# Mutating a minibinder against the phosphohistidine phosphatase SixA

The target was the phosphohistidine phosphatase SixA from Cecembia.

Target sequence: MEINKVLFLLRHGEAALSSVSGRDFDRPLKESGEKQLHRLSKTLKNKGLYFDLVLCSNAVRTLETEKIIEKYLPVKEAYFLSDLYEANPSKMLDLINGTSDEVRNLLIIGHNPGISALAAYLSGDNFINLRPGMMTKLDLFQSNWNMVGNNTGHLTEVLY

Starting binder sequence: SLKQLYRYLDDSGSLTPAQEKEFVALAKDALRNDPGEIKEYRGVIINTAREYPGPSDAPEIEELAR

Computed backbone of the complex, before any changes:
């Protein structure tokens, strides 16, 4: 089977439990969360990975996660979307299904529980639970993003 | 509430011991009383709750996981 589309799902790094503003949206990464992502990013770089498109929640902790990633490896385009803030799997799947087929390597950076539930839905693996700063790699059976759905992805790696 | 449950899921791995205890209580309540509301997150709730059980919680979590 020829694999020409790969979906990466990343839970943001460990975040502070509060923010200066008091808003959840503004909670930044903790130092431990930053270290998680520097470690992950080095692993991704050493594997020669790149992303054609990053769809990232616009919360501070997810934005900071993406900014660390792009320091280490190529990212062609990145969008920071309010629709991904606390998004459920259906919302994230809609974004995936609308992705241009020119994109081969798609990264989504989001939040639990949604990002873990999405990974489980796509792979059919009920035991997936992404930890902070943990990434899953899903090789897609379908050649088109609009065909991605239940059991259409093969979980090939867990990266952290 | 479910909002607080989801907030704790968003922060799982970073909770204080007191928050872990509250999370497990909320998870058990949601699994027991709100199964339709949490349907698409049921697996994540169960898997996370398994990480934080007190001695008396583990049998109940496994019963609710069925």
């Amino acid at each position: 089977m020829e694999i020409n589309k790969v979906l990466f799902l990343l839970r943001h790094g460990e975040a502070a439990l509060s923010s200066v503003s008091g808003r959840d949206f503004d909670r930044p990464l903790k130092e431990s969360g930053e270290k998680q992502l520097h470690r992950l990013s080095k692993t991704l770089k050493n594997k020669g990975l790149y992303f054609d498109l990053v769809l990232c929640s616009n919360a501070v902790r997810t934005l900071e996660t993406e900014k660390i990633i792009e320091k280490y490896l190529p990212v062609k385009e990145a969008y920071f979307l309010s629709d991904l803030y606390e998004a459920n799997p259906s919302k994230m799947l809609d974004l995936i299904n609308g992705t241009s087929d020119e994109v081969r390597n798609l990264l989504i950076i989001g939040h639990n529980p949604g990002i873990s539930a999405l990974a489980a839905y796509l792979s059919g693996d009920n035991f997936i639970n992404l930890r902070p700063g943990m990434m899953t790699k899903l090789d897609l059976f379908q050649s088109n993003w609009n065909m991605v759905g239940n059991n259409t992805g093969h979980l090939t790696e867990v990266l952290y | 509430s479910l909002k607080q449950l989801y907030r704790y899921l968003d922060d799982s791995g970073s909770l204080t011991p007191a928050q872990e205890k509250e999370f497990v209580a909320l998870a058990k309540d949601a699994l027991r009383n709100d199964p339709g509301e949490i349907k698409e997150y049921r697996g994540v709730i169960i898997n996370t709750a398994r990480e934080y059980p007190g001695p008396s919680d583990a049998p109940e979590i496994e019963e609710l996981a069925r």

All structures and effects on binding described here were computed predictions, not measurements.

## Round 1: T48S

Predicted binding verdict for T48S in the binder: worsened. The binder's Thr48, on helix 3, had hydrogen bonded to the target's Asn129, which serine only grazed. Two hydrogen bonds from the binder's Ser12 and Ser14 also disappeared. Serine keeps the hydroxyl, so threonine's methyl group may have helped to orient it. The starting design was kept.

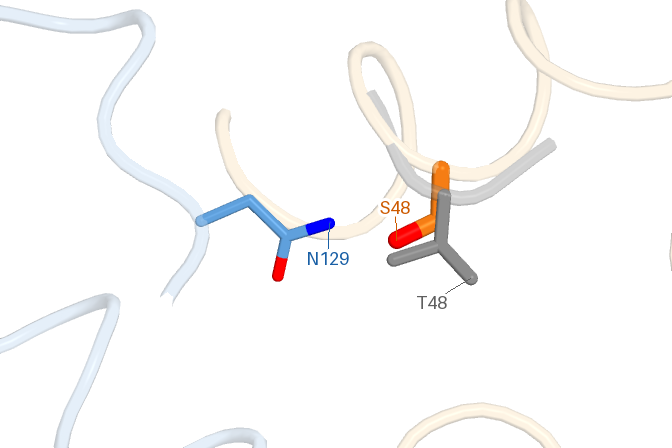
T48S beside the target's Asn129, with the old side chain in gray, the new one in orange and the target in blue. Each close-up shows one of several predicted models, with close polar atoms joined by dashes; the text counts only contacts that most of the models share.

## Round 2: S12Q

S12Q was evaluated for its effect on binding, and the prediction was strongly unfavorable. Ser12, in the binder loop after helix 1, had hydrogen bonded to the target's Arg11 through both backbone and side chain. Glutamine made only glancing contacts, and hydrogen bonds to the target's Glu14 and Asn129 were lost too. The longer side chain probably could not fit where serine had, and it was dropped.

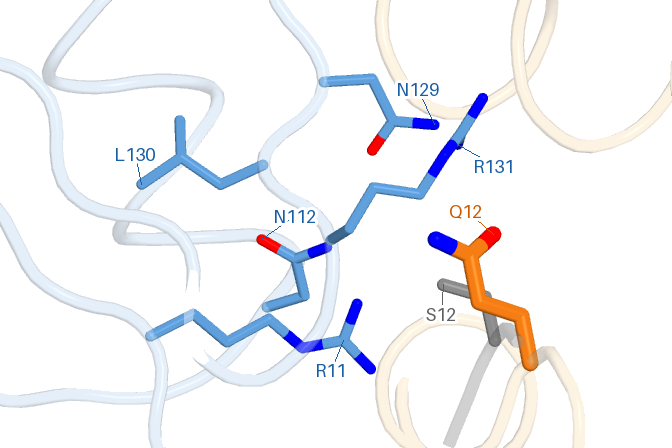
S12Q with the target's Arg11, Asn112, Asn129, Leu130 and Arg131.

## Round 3: L9H, Y41L and G43H

When L9H, Y41L and G43H went into the binder, predicted affinity fell sharply. The binder's Leu9 had rested against the target's Pro113, and its Tyr41 had covered the target's Asn88, Pro89, Pro113 and Ala117. Binder Gly43 had made no lasting contact. The variant could not be placed reliably on the target, leaving no new contacts to compare, and this round alone could not single out a cause. The starting design stayed.

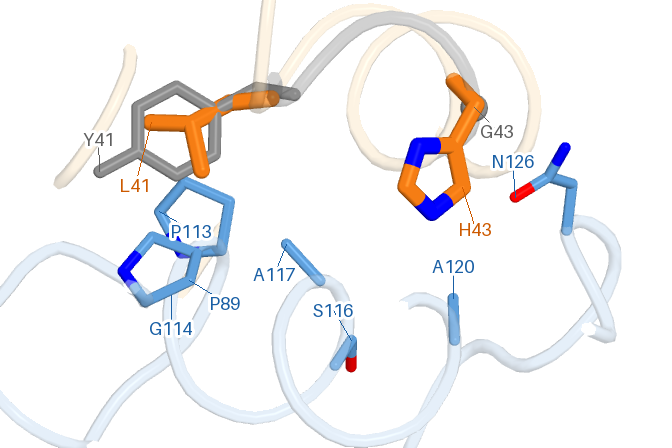
Y41L and G43H with target residues including Pro89, Pro113, Ala117 and Asn126.

## Round 4: L9H, E22D and G43H

Predicted binding verdict for L9H, E22D and G43H: improved. On binder helix 1, His9 kept leucine's contact with the target's Pro113 and added Asn112. On helix 3, His43 reached the target's Asn126, where glycine had offered no side chain. Position 22, on helix 2, had no consistent contact before or after. The binder's Asp10 gained a hydrogen bond to the target's His111 and moved clear of the like-charged Asp24, though it lost its salt bridge to Arg27.

The histidines plausibly helped by widening the interface, but no mutation was isolated. Since both were also present in round 3, suspicion for that result fell on Y41L. This triple mutant became the best design so far.

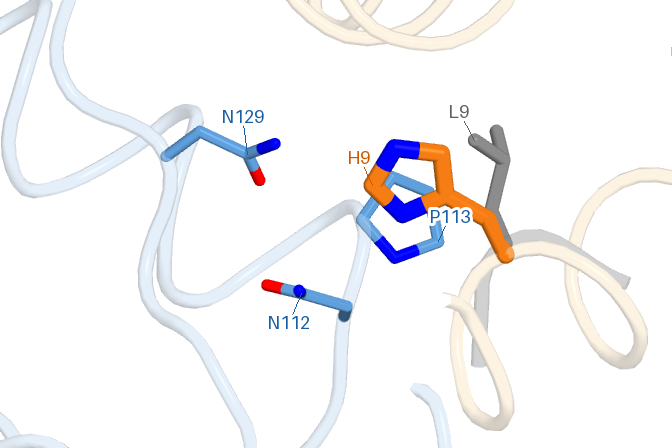
L9H with the target's Asn112, Pro113 and Asn129.

## Round 5: Y41L and P53A

Y41L and P53A were evaluated together, and the computed call on binding was strongly unfavorable. The binder's Tyr41 had lain across the target's Asn88, Pro89, Pro113 and Gly114, while its loop residue Pro53 had no regular partner. No dependable complex emerged. Proline and glycine offer good surfaces for a flat aromatic ring, and the smaller, branched leucine probably covered them less well. The pair was discarded.

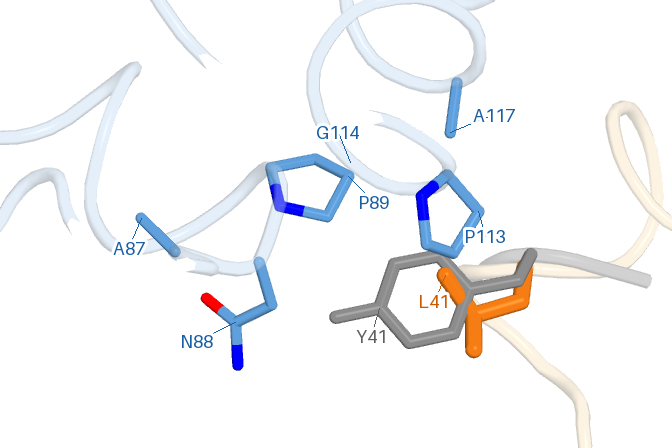
Y41L with target residues including Asn88, Pro89, Pro113 and Gly114.

## Round 6: Y41F and L64F

With Y41F and L64F in the binder, predicted affinity rose. Phe41 touched the same target residues as tyrosine had, suggesting that the hydroxyl was dispensable. Nearby, the binder's Glu40 gained a hydrogen bond to the target's Asn88, and its Ile45 settled against the target's Pro113. Binder position 64, on helix 4, stayed off the interface, although an indirect contribution could not be excluded. Both mutations were carried forward.

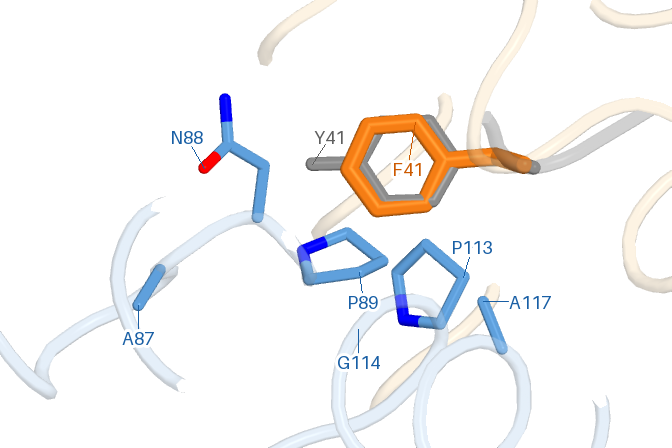
Y41F with target residues including Asn88, Pro89, Pro113 and Gly114.

## Round 7: D11T, S12N and E51D

Modelled binding verdict for D11T, S12N and E51D: much worse. The binder's Asp11 and Glu51 had formed salt bridges with the target's Arg27 and Arg131 respectively, and its Ser12 backbone had bonded to the target's Arg11. The variant had no trustworthy placement. Removing one charge, shortening another charged side chain or crowding the loop could each have contributed, and none of the three was kept.

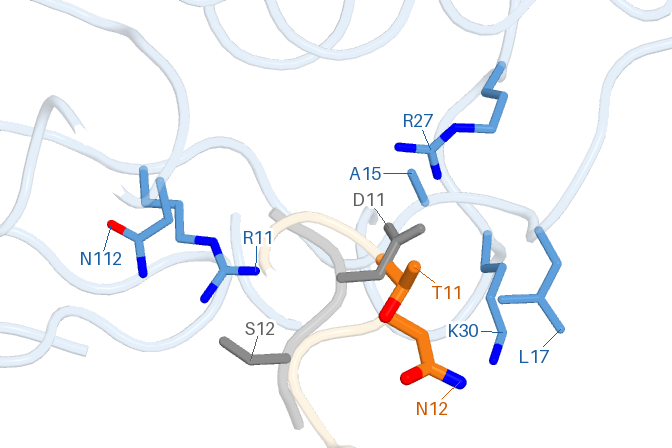
D11T and S12N with target residues including Arg11, Leu17 and Arg27.

## Round 8: R7N

R7N was evaluated for its effect on binding, and the prediction was unfavorable. Arg7, on binder helix 1, had made salt bridges with the target's Asp24 and Glu86 and a hydrogen bond to Tyr85. Asparagine, short and neutral, hardly reached the two acids. The binder's Lys3 picked up a salt bridge to the target's Glu86, but that apparently could not replace an arginine spanning both. Arg7 stayed.

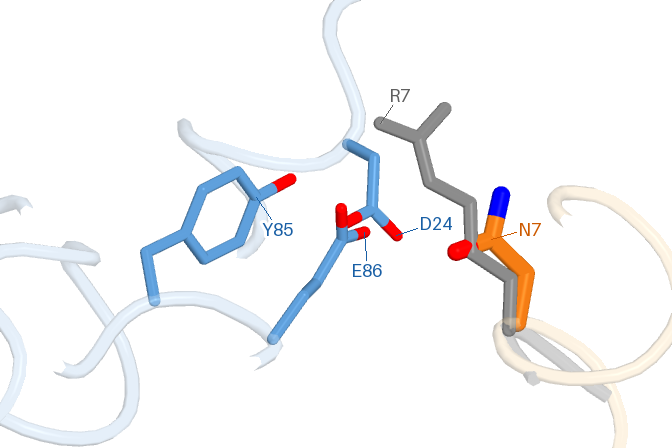
R7N with the target's Asp24, Tyr85 and Glu86.

## Round 9: Y6M and N47M

When Y6M and N47M were introduced, expected affinity dropped steeply. The binder's Met6 kept tyrosine's contact with the target's Pro113 and added Glu86. Binder Asn47 had hydrogen bonded to the backbone of the target's Asn126, whereas methionine leaned on Phe127 and Asn129. The binder's Phe41 also lost touch with the target's Asn88 and Pro89. The new packing seemingly did not repay those losses, though the two mutations could not be separated. Neither was retained.

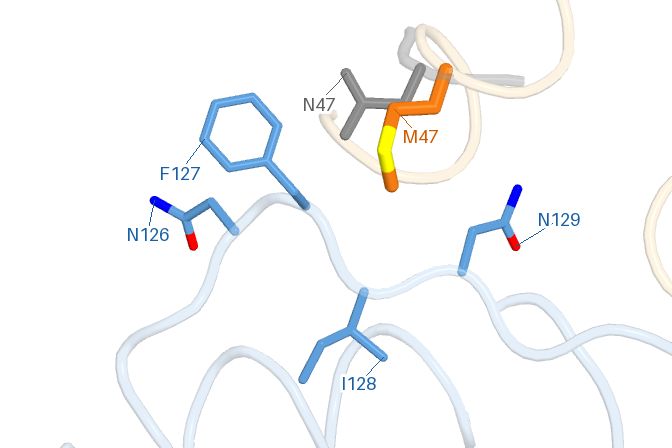
N47M with the target's Asn126, Phe127, Ile128 and Asn129.

## Round 10: R7S and H43A

Predicted binding verdict for R7S and H43A: worsened. Serine gave up arginine's salt bridges and merely brushed the target's Asp24, while the binder's Lys3 again paired with the target's Glu86. In the best design so far, His43 lay against the target's Ala117, Ala120 and Asn126, of which alanine kept only Asn126. Losing Arg7 had already hurt by itself, so the cost of H43A remained uncertain. Both were set aside.

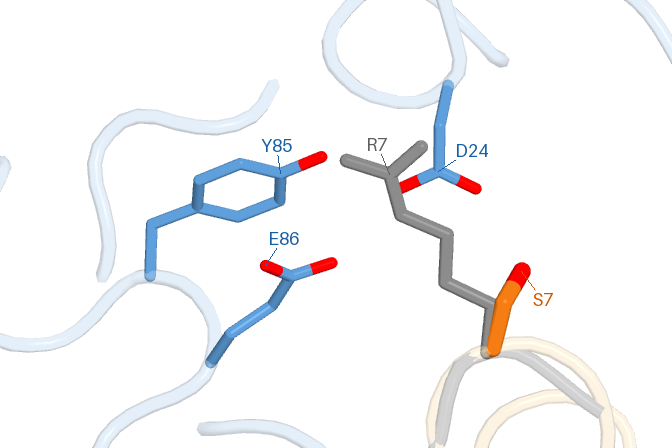
R7S with the target's Asp24, Tyr85 and Glu86.

## Round 11: R7E, D10N and E40L

R7E, D10N and E40L were evaluated together, and the predicted effect on binding was strongly unfavorable. R7E reversed the charge facing the target's Asp24 and Glu86. D10N neutralized the partner of the target's Arg61, and E40L removed a group that had hydrogen bonded to the target's Asn88 and Ser90. Any of these could have been costly, but no reliable complex was available to inspect. The best design so far was unchanged.

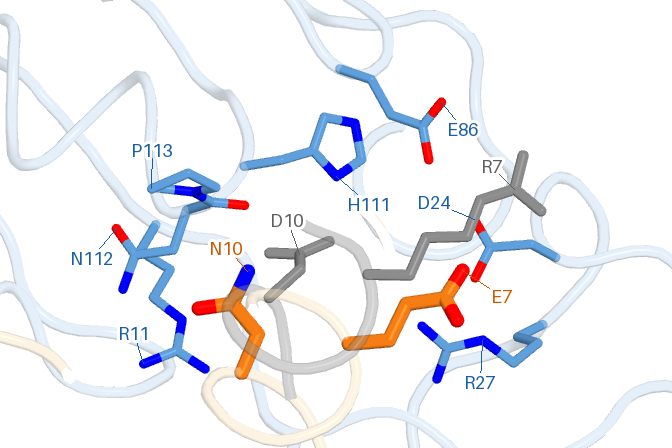
D10N and R7E, with the variant laid onto the earlier design's pose, near target residues including Arg11, Asp24, Glu86 and His111.

## Round 12: D11S and F41L

When D11S and F41L went into the binder, predicted affinity fell. Ser11 replaced the salt bridge to the target's Arg27 with a hydrogen bond. Leu41 still touched the target's Pro89 and Pro113 but no longer Asn88 or Gly114. The binder's Glu40 also let go of the target's Asn88, and its Arg7 lost the salt bridge to the target's Asp24.

Leucine could thus be accommodated here, but its smaller footprint fitted the idea that this patch prefers a ring. D11S may have shared the blame, and neither was kept.

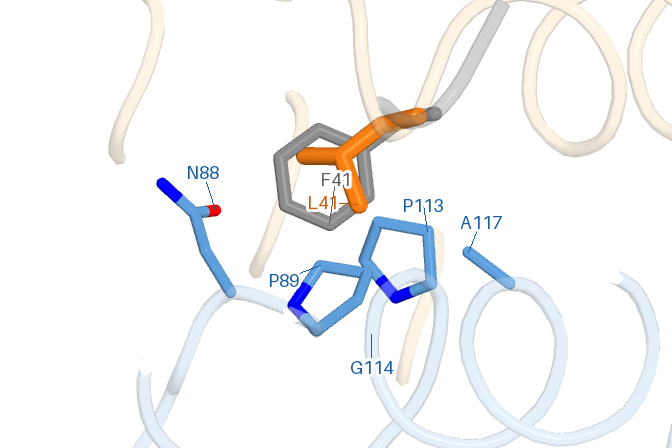
F41L with the target's Asn88, Pro89, Pro113, Gly114 and Ala117.

## Round 13: P53A

Computed binding verdict for P53A: improved. Neither proline nor alanine at this binder loop position made steady contact with the target, and the only interface change was the loss of the salt bridge from binder Glu51 to target Arg131. The contacts did not explain the gain. The result did point further toward Y41L as the problem in round 5, and P53A joined the best design so far.

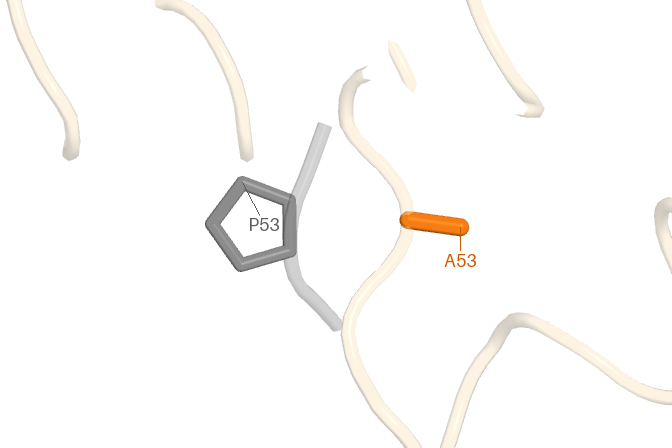
P53A, with no target residue close enough to be drawn.

## Round 14: S12T

S12T was evaluated for its effect on binding, and the modelled call was strongly unfavorable. Threonine lost serine's hydrogen bonds to the target's Arg11 and sat against Leu17 instead, while the binder's His9 came away from the target's Asn112 and Pro113. The hydroxyl was still available, so the added methyl group probably disturbed a closely fitted loop. Ser12 stayed.

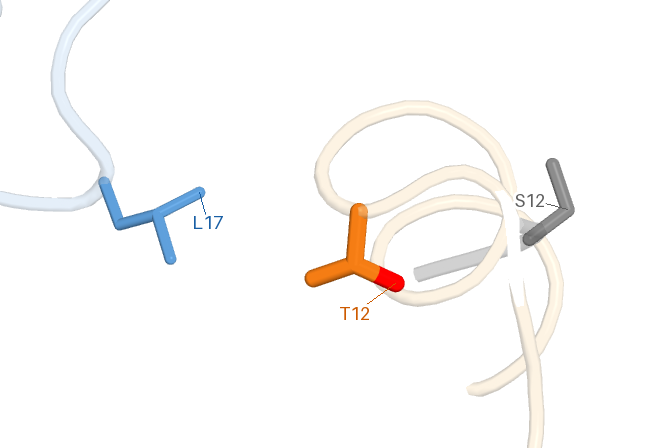
S12T beside the target's Leu17, with the old binder laid onto the new pose.

## Round 15: F41V and N47H

With F41V and N47H in the binder, predicted affinity fell a long way. The mutations removed the ring covering the target's Pro89 and Pro113, and the amide that bonded to the backbone of the target's Asn126. No convincing bound arrangement was found. Valine was plausibly too small for the patch, as leucine had seemed to be, but N47H could also have mattered. Both were rejected.

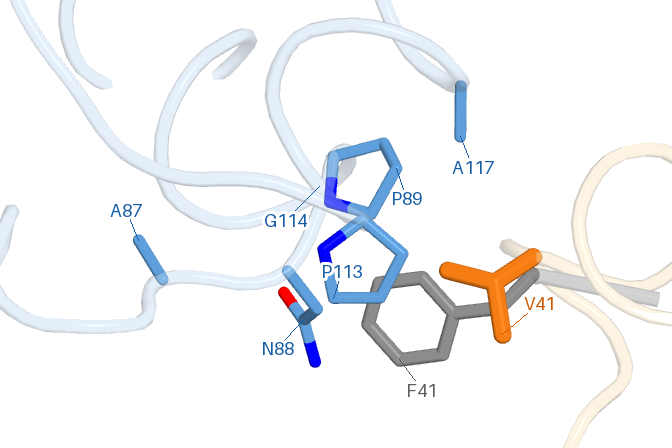
F41V with target residues including Asn88, Pro89, Pro113 and Gly114.

## Round 16: F41Q, V44S and E51L

Predicted binding verdict for F41Q, V44S and E51L: much worse. The binder's Phe41 and Val44 had formed a nonpolar face over the target's Pro113, with the valine also meeting the target's Ser116 and Ala117. Binder Glu51 no longer had a stable partner. The variant's position on the target was uncertain, but making that face polar seemed the likeliest cause. Nothing was carried forward.

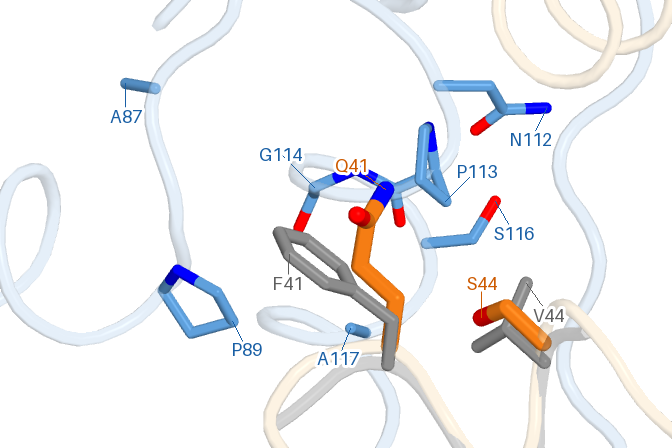
F41Q and V44S, with the variant laid onto the earlier design's pose, near target residues including Pro89, Pro113, Ser116 and Ala117.

## Round 17: D10E and S12K

D10E and S12K were evaluated together, and the binding prediction was strongly unfavorable. Glu10 preserved much of aspartate's network, including the salt bridge to the target's Arg61, and added one to Arg11, though it lost the hydrogen bond to His111. Lys12 gave up serine's bonds to the target's Arg11, and the binder's Ser14 lost its hydrogen bond to the target's Glu14. The resemblance to round 2 suggested another crowded loop, without clearing D10E. The pair was dropped.

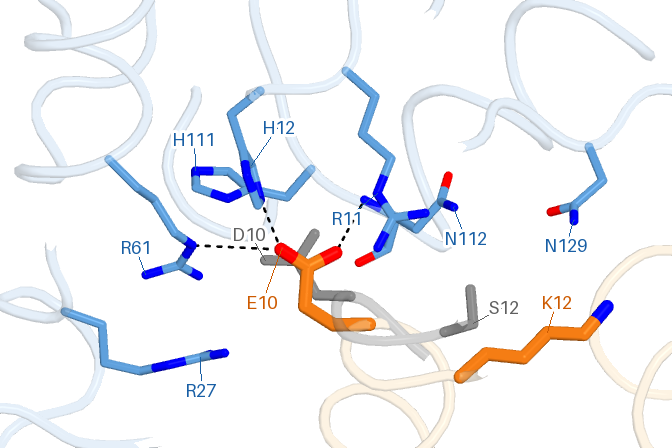
D10E and S12K with target residues including Arg11, His12, Arg61, His111 and Asn129.

## Round 18: Y6F, D11E and I45V

When Y6F, D11E and I45V were put into the binder, computed affinity fell sharply. Phe6 still met the target's Pro113, but the shorter Val45 no longer did. Glu11 kept the salt bridge to the target's Arg27 and added contact with Leu17. The binder's Asp10 gained a salt bridge to the target's Arg27, but lost packing against His12 and approached the like-charged Asp24. Three conservative mutations may together have thinned the packing and shifted Asp10, and none was adopted.

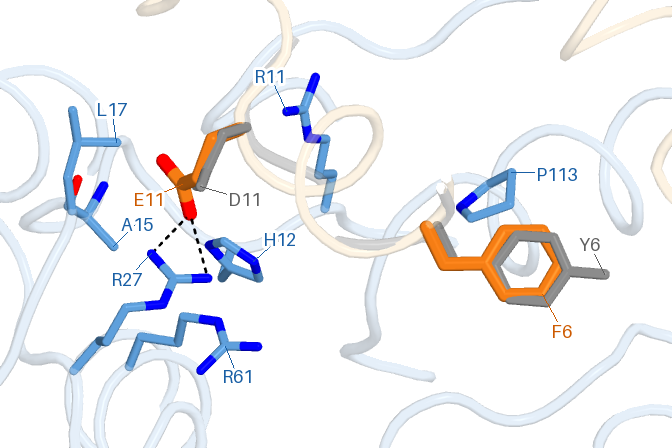
D11E and Y6F with target residues including Leu17, Arg27 and Pro113.

## Round 19: D10L

Predicted binding verdict for D10L: much worse. The binder's Asp10 had formed a salt bridge with the target's Arg61 and hydrogen bonds with Arg11, His12, His111 and the Asn112 backbone. With leucine, no credible complex was predicted. A hydrocarbon side chain can neither balance the charge nor accept hydrogen bonds, which probably made it a poor match for this polar, basic pocket. Asp10 was kept.

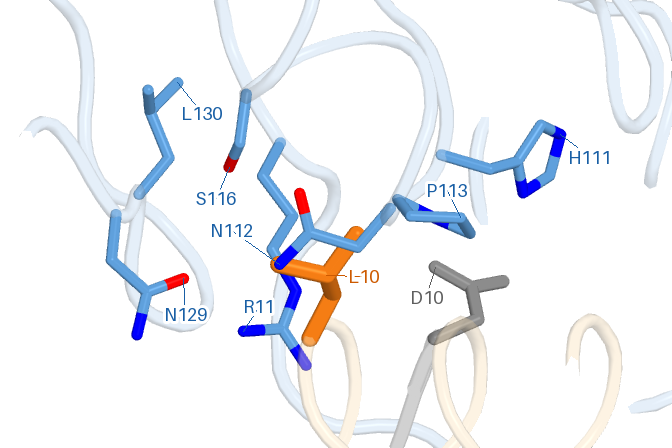
D10L, with the variant laid onto the earlier design's pose, near target residues including Arg11, His111 and Asn112.

## The final design and what this target wants

The best design overall came from round 13 and carried L9H, E22D, Y41F, G43H, P53A and L64F. It was predicted to bind far better than the start, with a confidently modelled interface.

Final binder sequence: SLKQLYRYHDDSGSLTPAQEKDFVALAKDALRNDPGEIKEFRHVIINTAREYAGPSDAPEIEEFAR

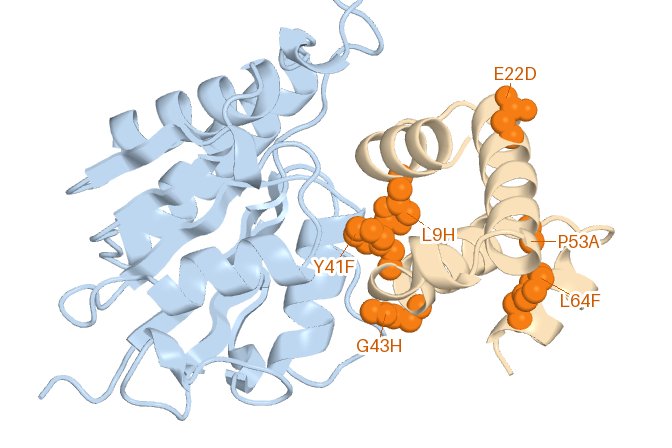
The whole final complex, with the target in pale blue, the binder in pale orange and the side chains that differ from the start as orange spheres.

On binder helix 1 and the following loop, the predictions favored closely fitted polar groups: Asp10 in the pocket formed by the target's Arg11, His12, Arg61 and His111, a long, positive Arg7 across the target's Asp24 and Glu86, and a small Ser12 against the target's Arg11. Single mutations supported all three. The binder's Asp11 supplied an acid for the target's Arg27, though it was only tested in combinations.

On binder helix 3, the predictions favored an aromatic ring at position 41 over the target's Pro89 and Pro113, backed by the binder's nonpolar Val44 and Ile45. Around that patch, the binder's Glu40 and Asn47 supplied hydrogen bonds, and its His43 and helix 1 His9 extended the packing. This evidence came from grouped mutations, so individual credit was less certain. Threonine also outperformed serine at position 48 in the starting design.

The predictions argued against enlarging binder residue 12, even by a methyl group, putting a hydrophobic residue at 10, or removing the positive charge at 7. Every variant without a ring at 41 also fared worse, and neither extra contacts nor conservative chemistry guaranteed better predicted binding.